# A nanobody against a staphylococcal single-stranded DNA-binding protein

The surface covered by this nanobody lay on a single-stranded DNA-binding protein from Staphylococcaceae, where a largely hydrophobic strand ran beside a helical stretch.

Target sequence: MLNKIVIVGRLTKDAQIFEKEDRKIATFCVATHRNYKDENGEIVCDYLFCKAFGKLASNIEKYTNQGTLVGITGQMRSRKYDKDGQTHFVTELYVSLIYI

Starting nanobody: QVQLVESGGGSVQAGGSLRLSCAASGSISSFELLAWFRQAPGKGREGVAVIADEPLYADAVKGRFTISQDNAKNTLYLQMNSLKPEDTAMYYCAASRNGLVVMNRILPELMDYWGQGTQVTVSS

Folding the sequences together gives this model.
């Protein structure tokens, strides 16, 4: 089954790094511009949440910071979590390749 | 656990061609990055080419070298044309499961696995 995402954009902030189940995780947001402006003359942005694991997460921490221009390929994946007694679903870009 | 074994090195006169091969003991398609590096005597190990979604080359070899892979044969290749004496070096195959690429540099510290190298000597 095909599930492939390609984006180019800039990190909105430094990646957040943490560990879960002995696995290093990087989470970050990429702002990608659309090719048009809204009714107020401002460029429309999409803010896309990205996740990377292991050594890739460590390398993202080391080689990127707020404002870094990146090219990303990966897959859209969903996960669920419980909050306030409710099951929630979130869709995130799981990073395969990141160009800087 | 992964073994990479280079072959195809040798001596050639300037202007000649060689094709290097790198056989992997594990599935080559499981790596995010596959690369060739080289090291001339007295110098550091430098990146030559890397393949991710598409190939990237060091400026010194652009237009002359081609990196490619054959997943069915589990092999990485480096086609080297128009060889120069400056290309004389030990050539290393490398691979990584992490997919970070720096567009203007091919960094050895990003590689997880290394071959033992094959010598290429280009004479005037």

All structures and binding outcomes here were computed, not measured. Residues are numbered sequentially along each chain, without an antibody numbering scheme.

In the starting model, the binder's CDR3 residues G99, V101 and M103 made backbone hydrogen bonds to the target strand at I98 and I100. Binder L100 lay between that strand and the target's helical N59, I60 and Y63. Each candidate was compared with the parent sequence, the best design up to that point.

## L to F at position 100

With L to F at position 100, the candidate was predicted to bind more tightly, and it became the parent sequence. This CDR3 residue kept its contacts with target N59, I60, Y63, I98 and I100 and also reached target L56. The larger ring probably filled the space between helix and strand more completely.

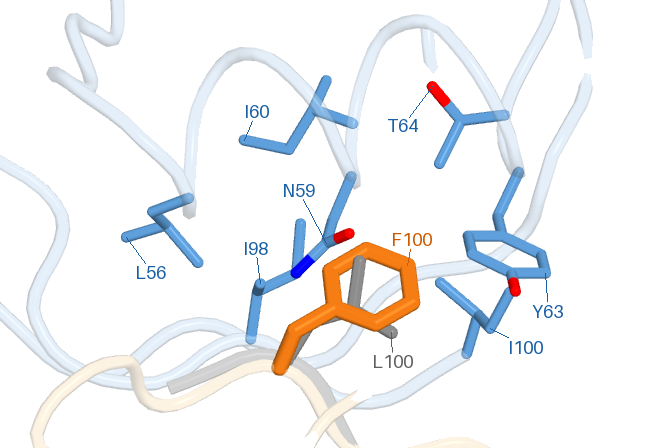
L to F at position 100 (old side chain gray, new orange), with target L56, N59, I60, Y63, I98 and I100 in blue. The close-ups each come from a single predicted structure, whose polar contacts are dashed; some don't hold up in repeat predictions, and the text doesn't count them.

## N to R at position 98, M to L at position 103

After N to R at position 98 and M to L at position 103, predicted affinity worsened sharply. In the parent's CDR3, N98 had rested against target K55, and M103 against target Y99 and I100. No reliable complex emerged to show which mutation was responsible.

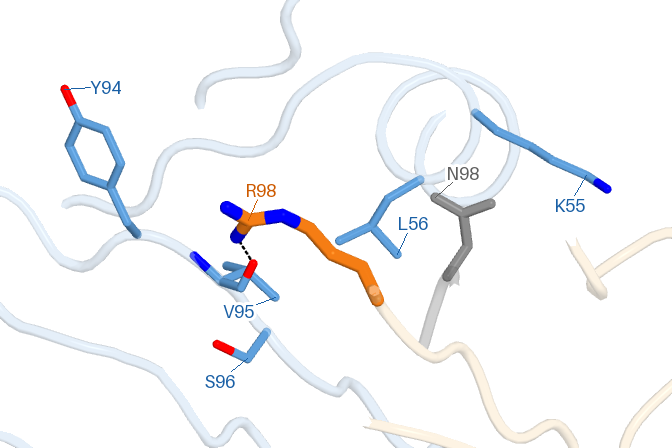
N to R at position 98, with target K55, L56 and S96.

## E to Y at position 32, F to L at position 100

Modelled binding was reduced by E to Y at position 32 with F to L at position 100. In CDR1, tyrosine settled against target S96 and L97, which glutamate had only grazed. Leucine gave up target L56, and the added CDR1 packing apparently did not compensate.

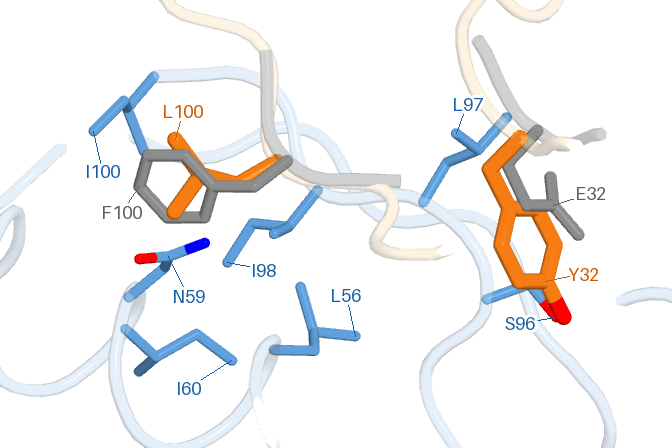
The mutations at positions 32 and 100, with target L56, S96, L97 and I98.

## N to R at position 98

Carrying N to R at position 98 alone, the candidate was predicted to bind far more loosely. No dependable pose replaced the one in which asparagine had met target K55. In this parent, arginine was therefore disruptive even without a change at position 103.

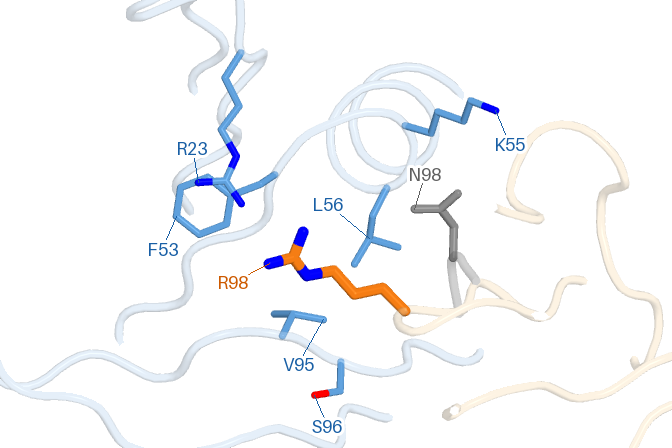
N to R at position 98, with target F53, K55, L56 and S96.

## L to I at position 56, F to L at position 100

With L to I at position 56 and F to L at position 100, computed affinity worsened. Binder residue 56, in CDR2, only brushed target Y99 in either form. The likelier cost was at position 100, which again lost target L56.

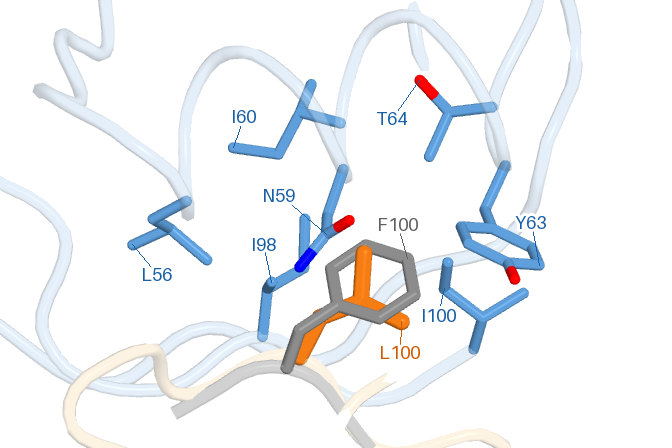
F to L at position 100, with target L56, I60, Y63 and I98.

## N to R at position 98, V to L at position 102

Predicted binding was essentially unchanged after N to R at position 98 and V to L at position 102, and the parent sequence was retained. Arginine lay against target L56 and S96 instead of K55. Leucine, in CDR3, kept valine's contact with target I100 and extended to Y63. Since arginine alone had fared so poorly, this bridge from strand to helix probably supplied the compensation.

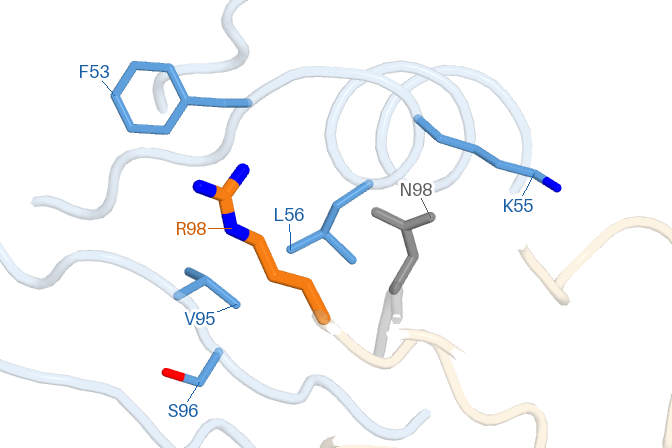
N to R at position 98, with target K55, L56, V95 and S96.

## F to Y at position 100

The candidate with F to Y at position 100 was expected to bind much more loosely. It yielded no trustworthy pose. Phenylalanine had sat among target L56, I60, I98 and I100, where an added hydroxyl may have lacked room or a hydrogen-bonding partner.

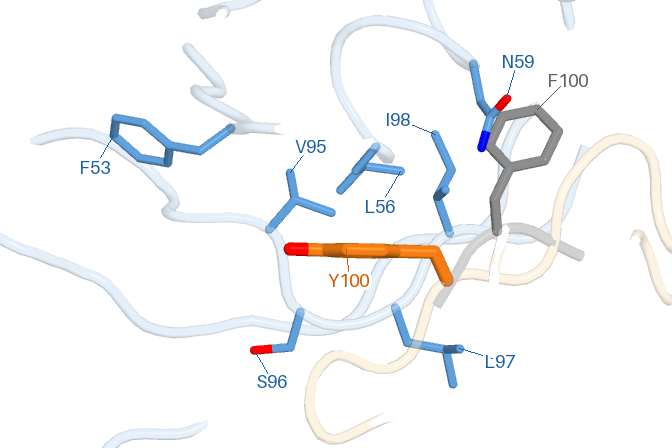
F to Y at position 100, with target L56, N59, L97 and I98.

## A to V at position 52, L to I at position 107

Following A to V at position 52 and L to I at position 107, predicted affinity fell steeply. CDR3 residue 107 stayed at the fringe of target Y63. In CDR2, valine kept target Y99 but lost L97, while neighboring binder D53 traded its backbone hydrogen bond to Y99 for a side-chain one. Branching at position 52 may have displaced the loop.

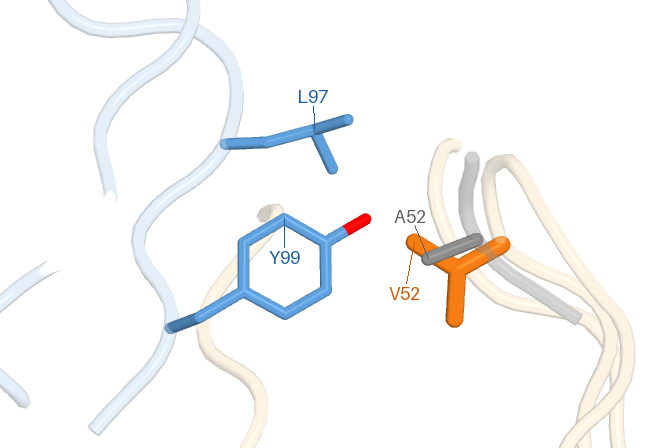
A to V at position 52, with target L97 and Y99.

## F to M at position 100, L to R at position 110

Computed binding weakened after F to M at position 100 and L to R at position 110. Arginine, in CDR3, packed against target N59 and Y63, which leucine had only skimmed. Methionine did not reach target L56, however, and binder A52 left target L97 and Y99. Either loss could have contributed.

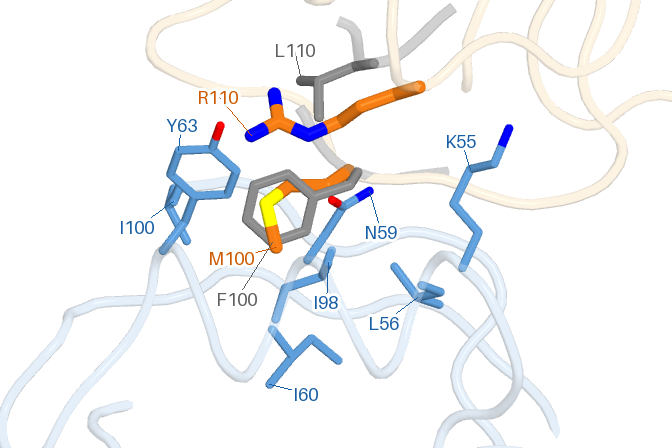
The mutations at positions 100 and 110, with target L56, N59 and Y63.

## N to Y at position 98, V to L at position 101

With N to Y at position 98 and V to L at position 101, the candidate was predicted to bind far less tightly. Binder N98 had adjoined target K55, and V101 had paired with the target backbone at I98 and I100. Without a credible pose, the effects could not be separated.

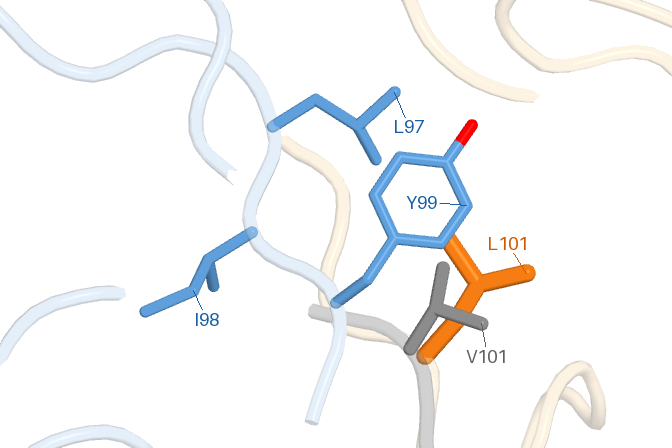
V to L at position 101, with target L97, I98 and Y99.

## G to S at position 99, L to I at position 110

After G to S at position 99 and L to I at position 110, modelled affinity dropped sharply. No convincing complex formed. Binder L110 had been peripheral, whereas G99 had bonded to the backbone of target I98. Glycine's small size and conformational freedom may have been needed there, although serine was not tested alone.

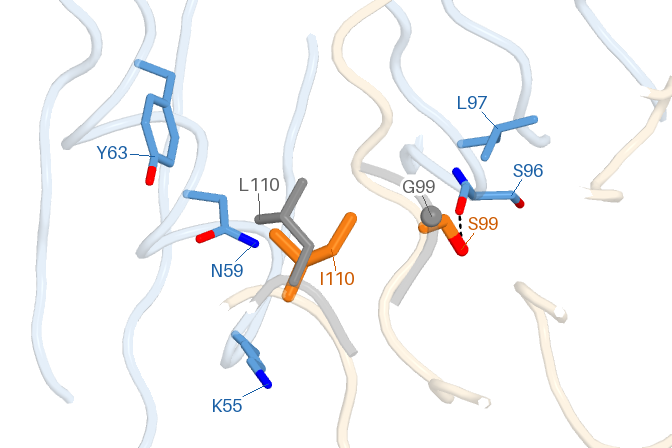
The mutations at positions 99 and 110, with target N59, Y63, S96 and L97.

## L to Y at position 110

Predicted binding was greatly reduced by L to Y at position 110. Leucine had made only glancing contact with target K55, N59 and Y63, yet tyrosine left no reliable pose. The rigid ring may have fitted poorly beside the helix.

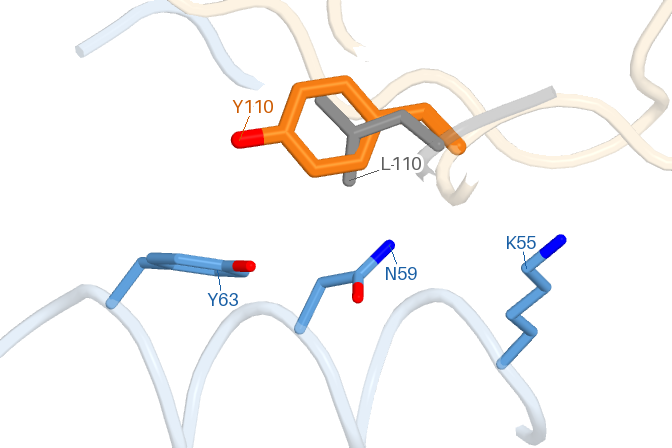
L to Y at position 110, with target K55, N59 and Y63.

## L to Y at position 107

The candidate with L to Y at position 107 was predicted to bind more loosely. Leucine's light touch on target Y63 gave way to no persistent contact, so the extra aromatic surface apparently went unused.

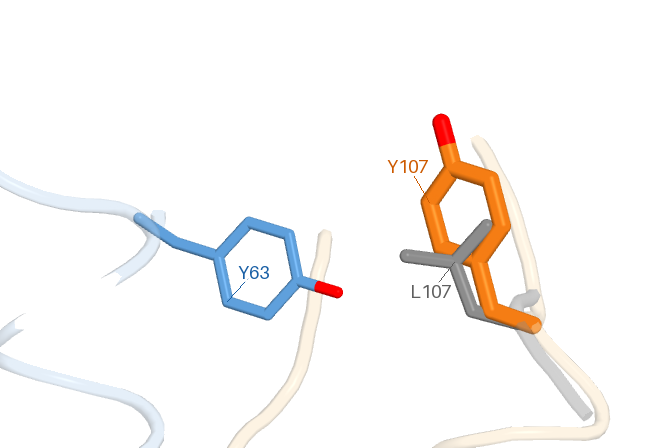
L to Y at position 107, with target Y63.

## M to Y at position 103, M to E at position 111

With M to Y at position 103 and M to E at position 111, expected affinity worsened. Tyrosine kept the backbone bond to target I100 but lost methionine's packing on target Y99 and I100, a plausible cause. Glutamate, also in CDR3, remained marginal to target K55 and formed no salt bridge.

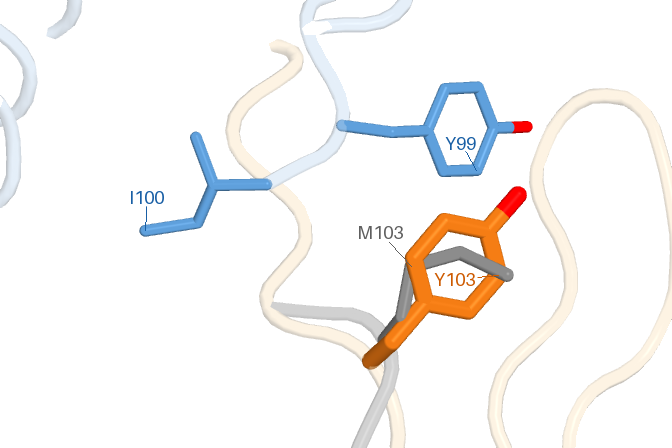
M to Y at position 103, with target Y99 and I100.

## V to L at position 101

Modelled binding was much reduced after V to L at position 101. The backbone bonds to target I98 and I100 and the packing on Y99 all persisted, so the contacts did not explain the loss. Valine's greater preference for strand conformations may have mattered.

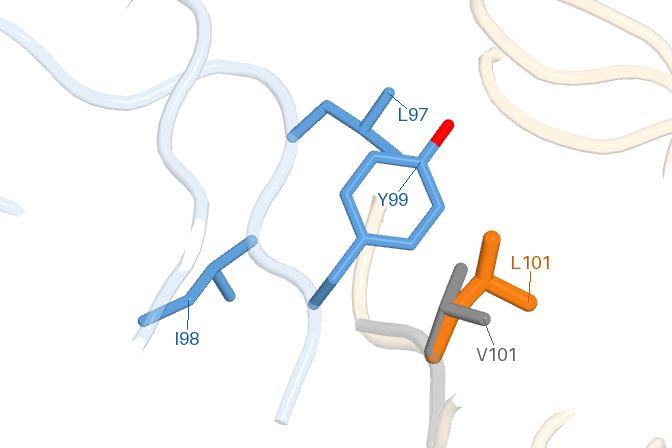
V to L at position 101, with target L97, I98 and Y99.

## L to V at position 33, A to V at position 52

With L to V at position 33 and A to V at position 52, the candidate was predicted to bind far more weakly. Shortening CDR1 residue 33 removed its faint contact with target L97. Binder V52 still met target L97 and Y99, but D53 lost its hydrogen bond to target T73 and its backbone bond to Y99. Both candidates with V52 showed these losses, which suggested crowding in CDR2.

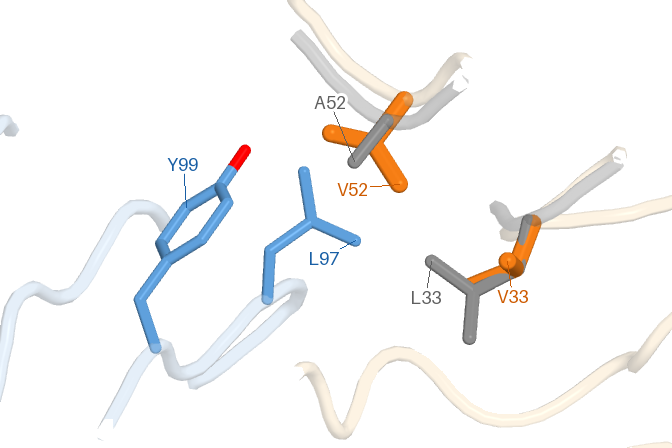
The mutations at positions 33 and 52, with target L97 and Y99.

## F to L at position 100, V to L at position 102

After F to L at position 100 and V to L at position 102, predicted affinity improved, and the candidate became the parent sequence. Binder L100 relinquished target L56, but L102 spanned target I100 and Y63, and binder L110 regained its packing on Y63. Only L102 distinguished this candidate from the starting nanobody, so the gain over that design belonged to it, probably through fuller coverage of Y63.

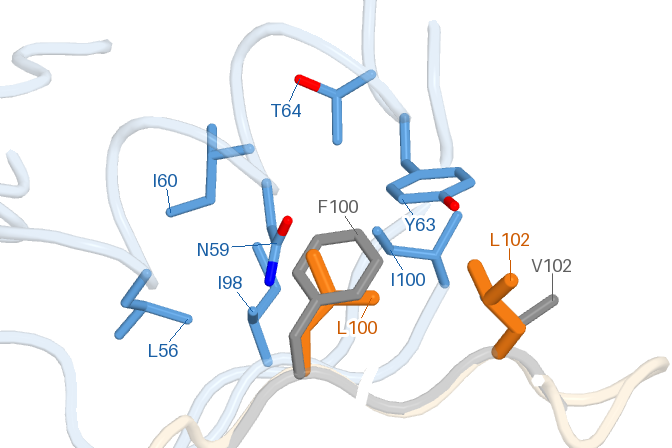
The mutations at positions 100 and 102, with target L56, I60, Y63 and I100.

## L to I at position 56, N to R at position 98

Computed binding improved with L to I at position 56 and N to R at position 98, and both were carried forward. Binder residue 56 had no lasting target contact before or after. Arginine left target K55, L56 and N59 for S96, while binder E32 gained packing on S96 and L97, and L33 on L97. This closer fit along the strand may have outweighed the lost salt bridge between binder D112 and target K55, though neither mutation was tested alone in this parent.

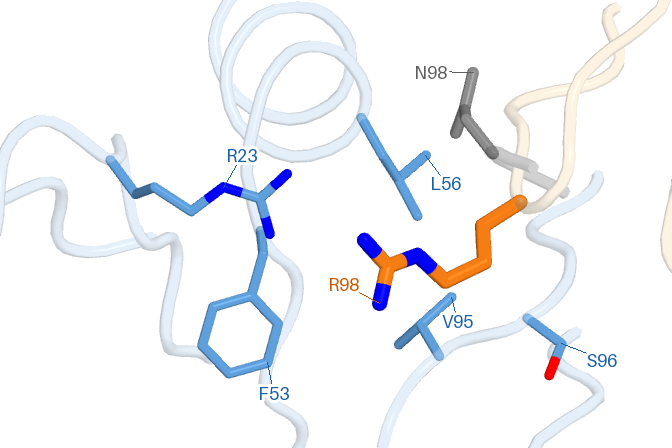
N to R at position 98, with the old binder laid onto the new pose and target L56, V95 and S96 shown.

## The resulting nanobody

The best design overall carried L to I at position 56, N to R at position 98 and V to L at position 102. It had a confidently modelled interface and was predicted to bind far better than the starting nanobody.

Final sequence: QVQLVESGGGSVQAGGSLRLSCAASGSISSFELLAWFRQAPGKGREGVAVIADEPIYADAVKGRFTISQDNAKNTLYLQMNSLKPEDTAMYYCAASRRGLVLMNRILPELMDYWGQGTQVTVSS

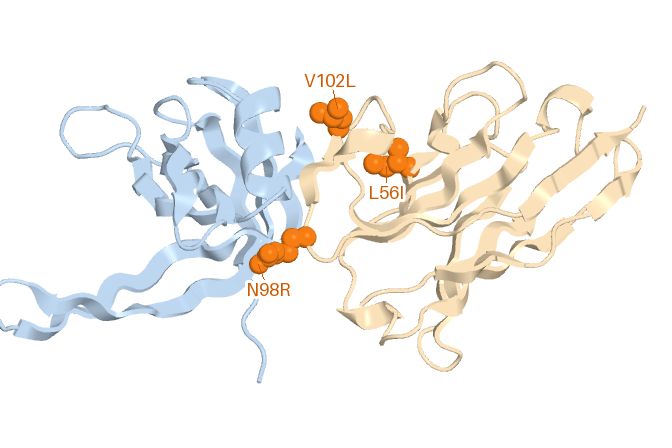
The final complex, with the target pale blue, the binder pale orange and side chains that differ from the start as orange spheres.

## What the target asked of a binder

The predictions favored a CDR3 that paired its backbone with the target strand from S96 to I100, using binder G99, V101 and M103. Between strand and helix, they favored nonpolar side chains: phenylalanine or leucine at position 100, and leucine at position 102 to join target I100 and Y63. Binder L107, E109 and L110 completed the coverage of Y63, while E32, L33, a small A52 and D53 met the strand at S96, L97 and Y99.

Arginine at position 98 was tolerated in the models only alongside L102. The predictions argued against tyrosine at positions 100, 107 and 110 and against leucine at position 101. Less certainly, because they came with other mutations, they also disfavored valine at position 52, serine at position 99 and tyrosine at position 103.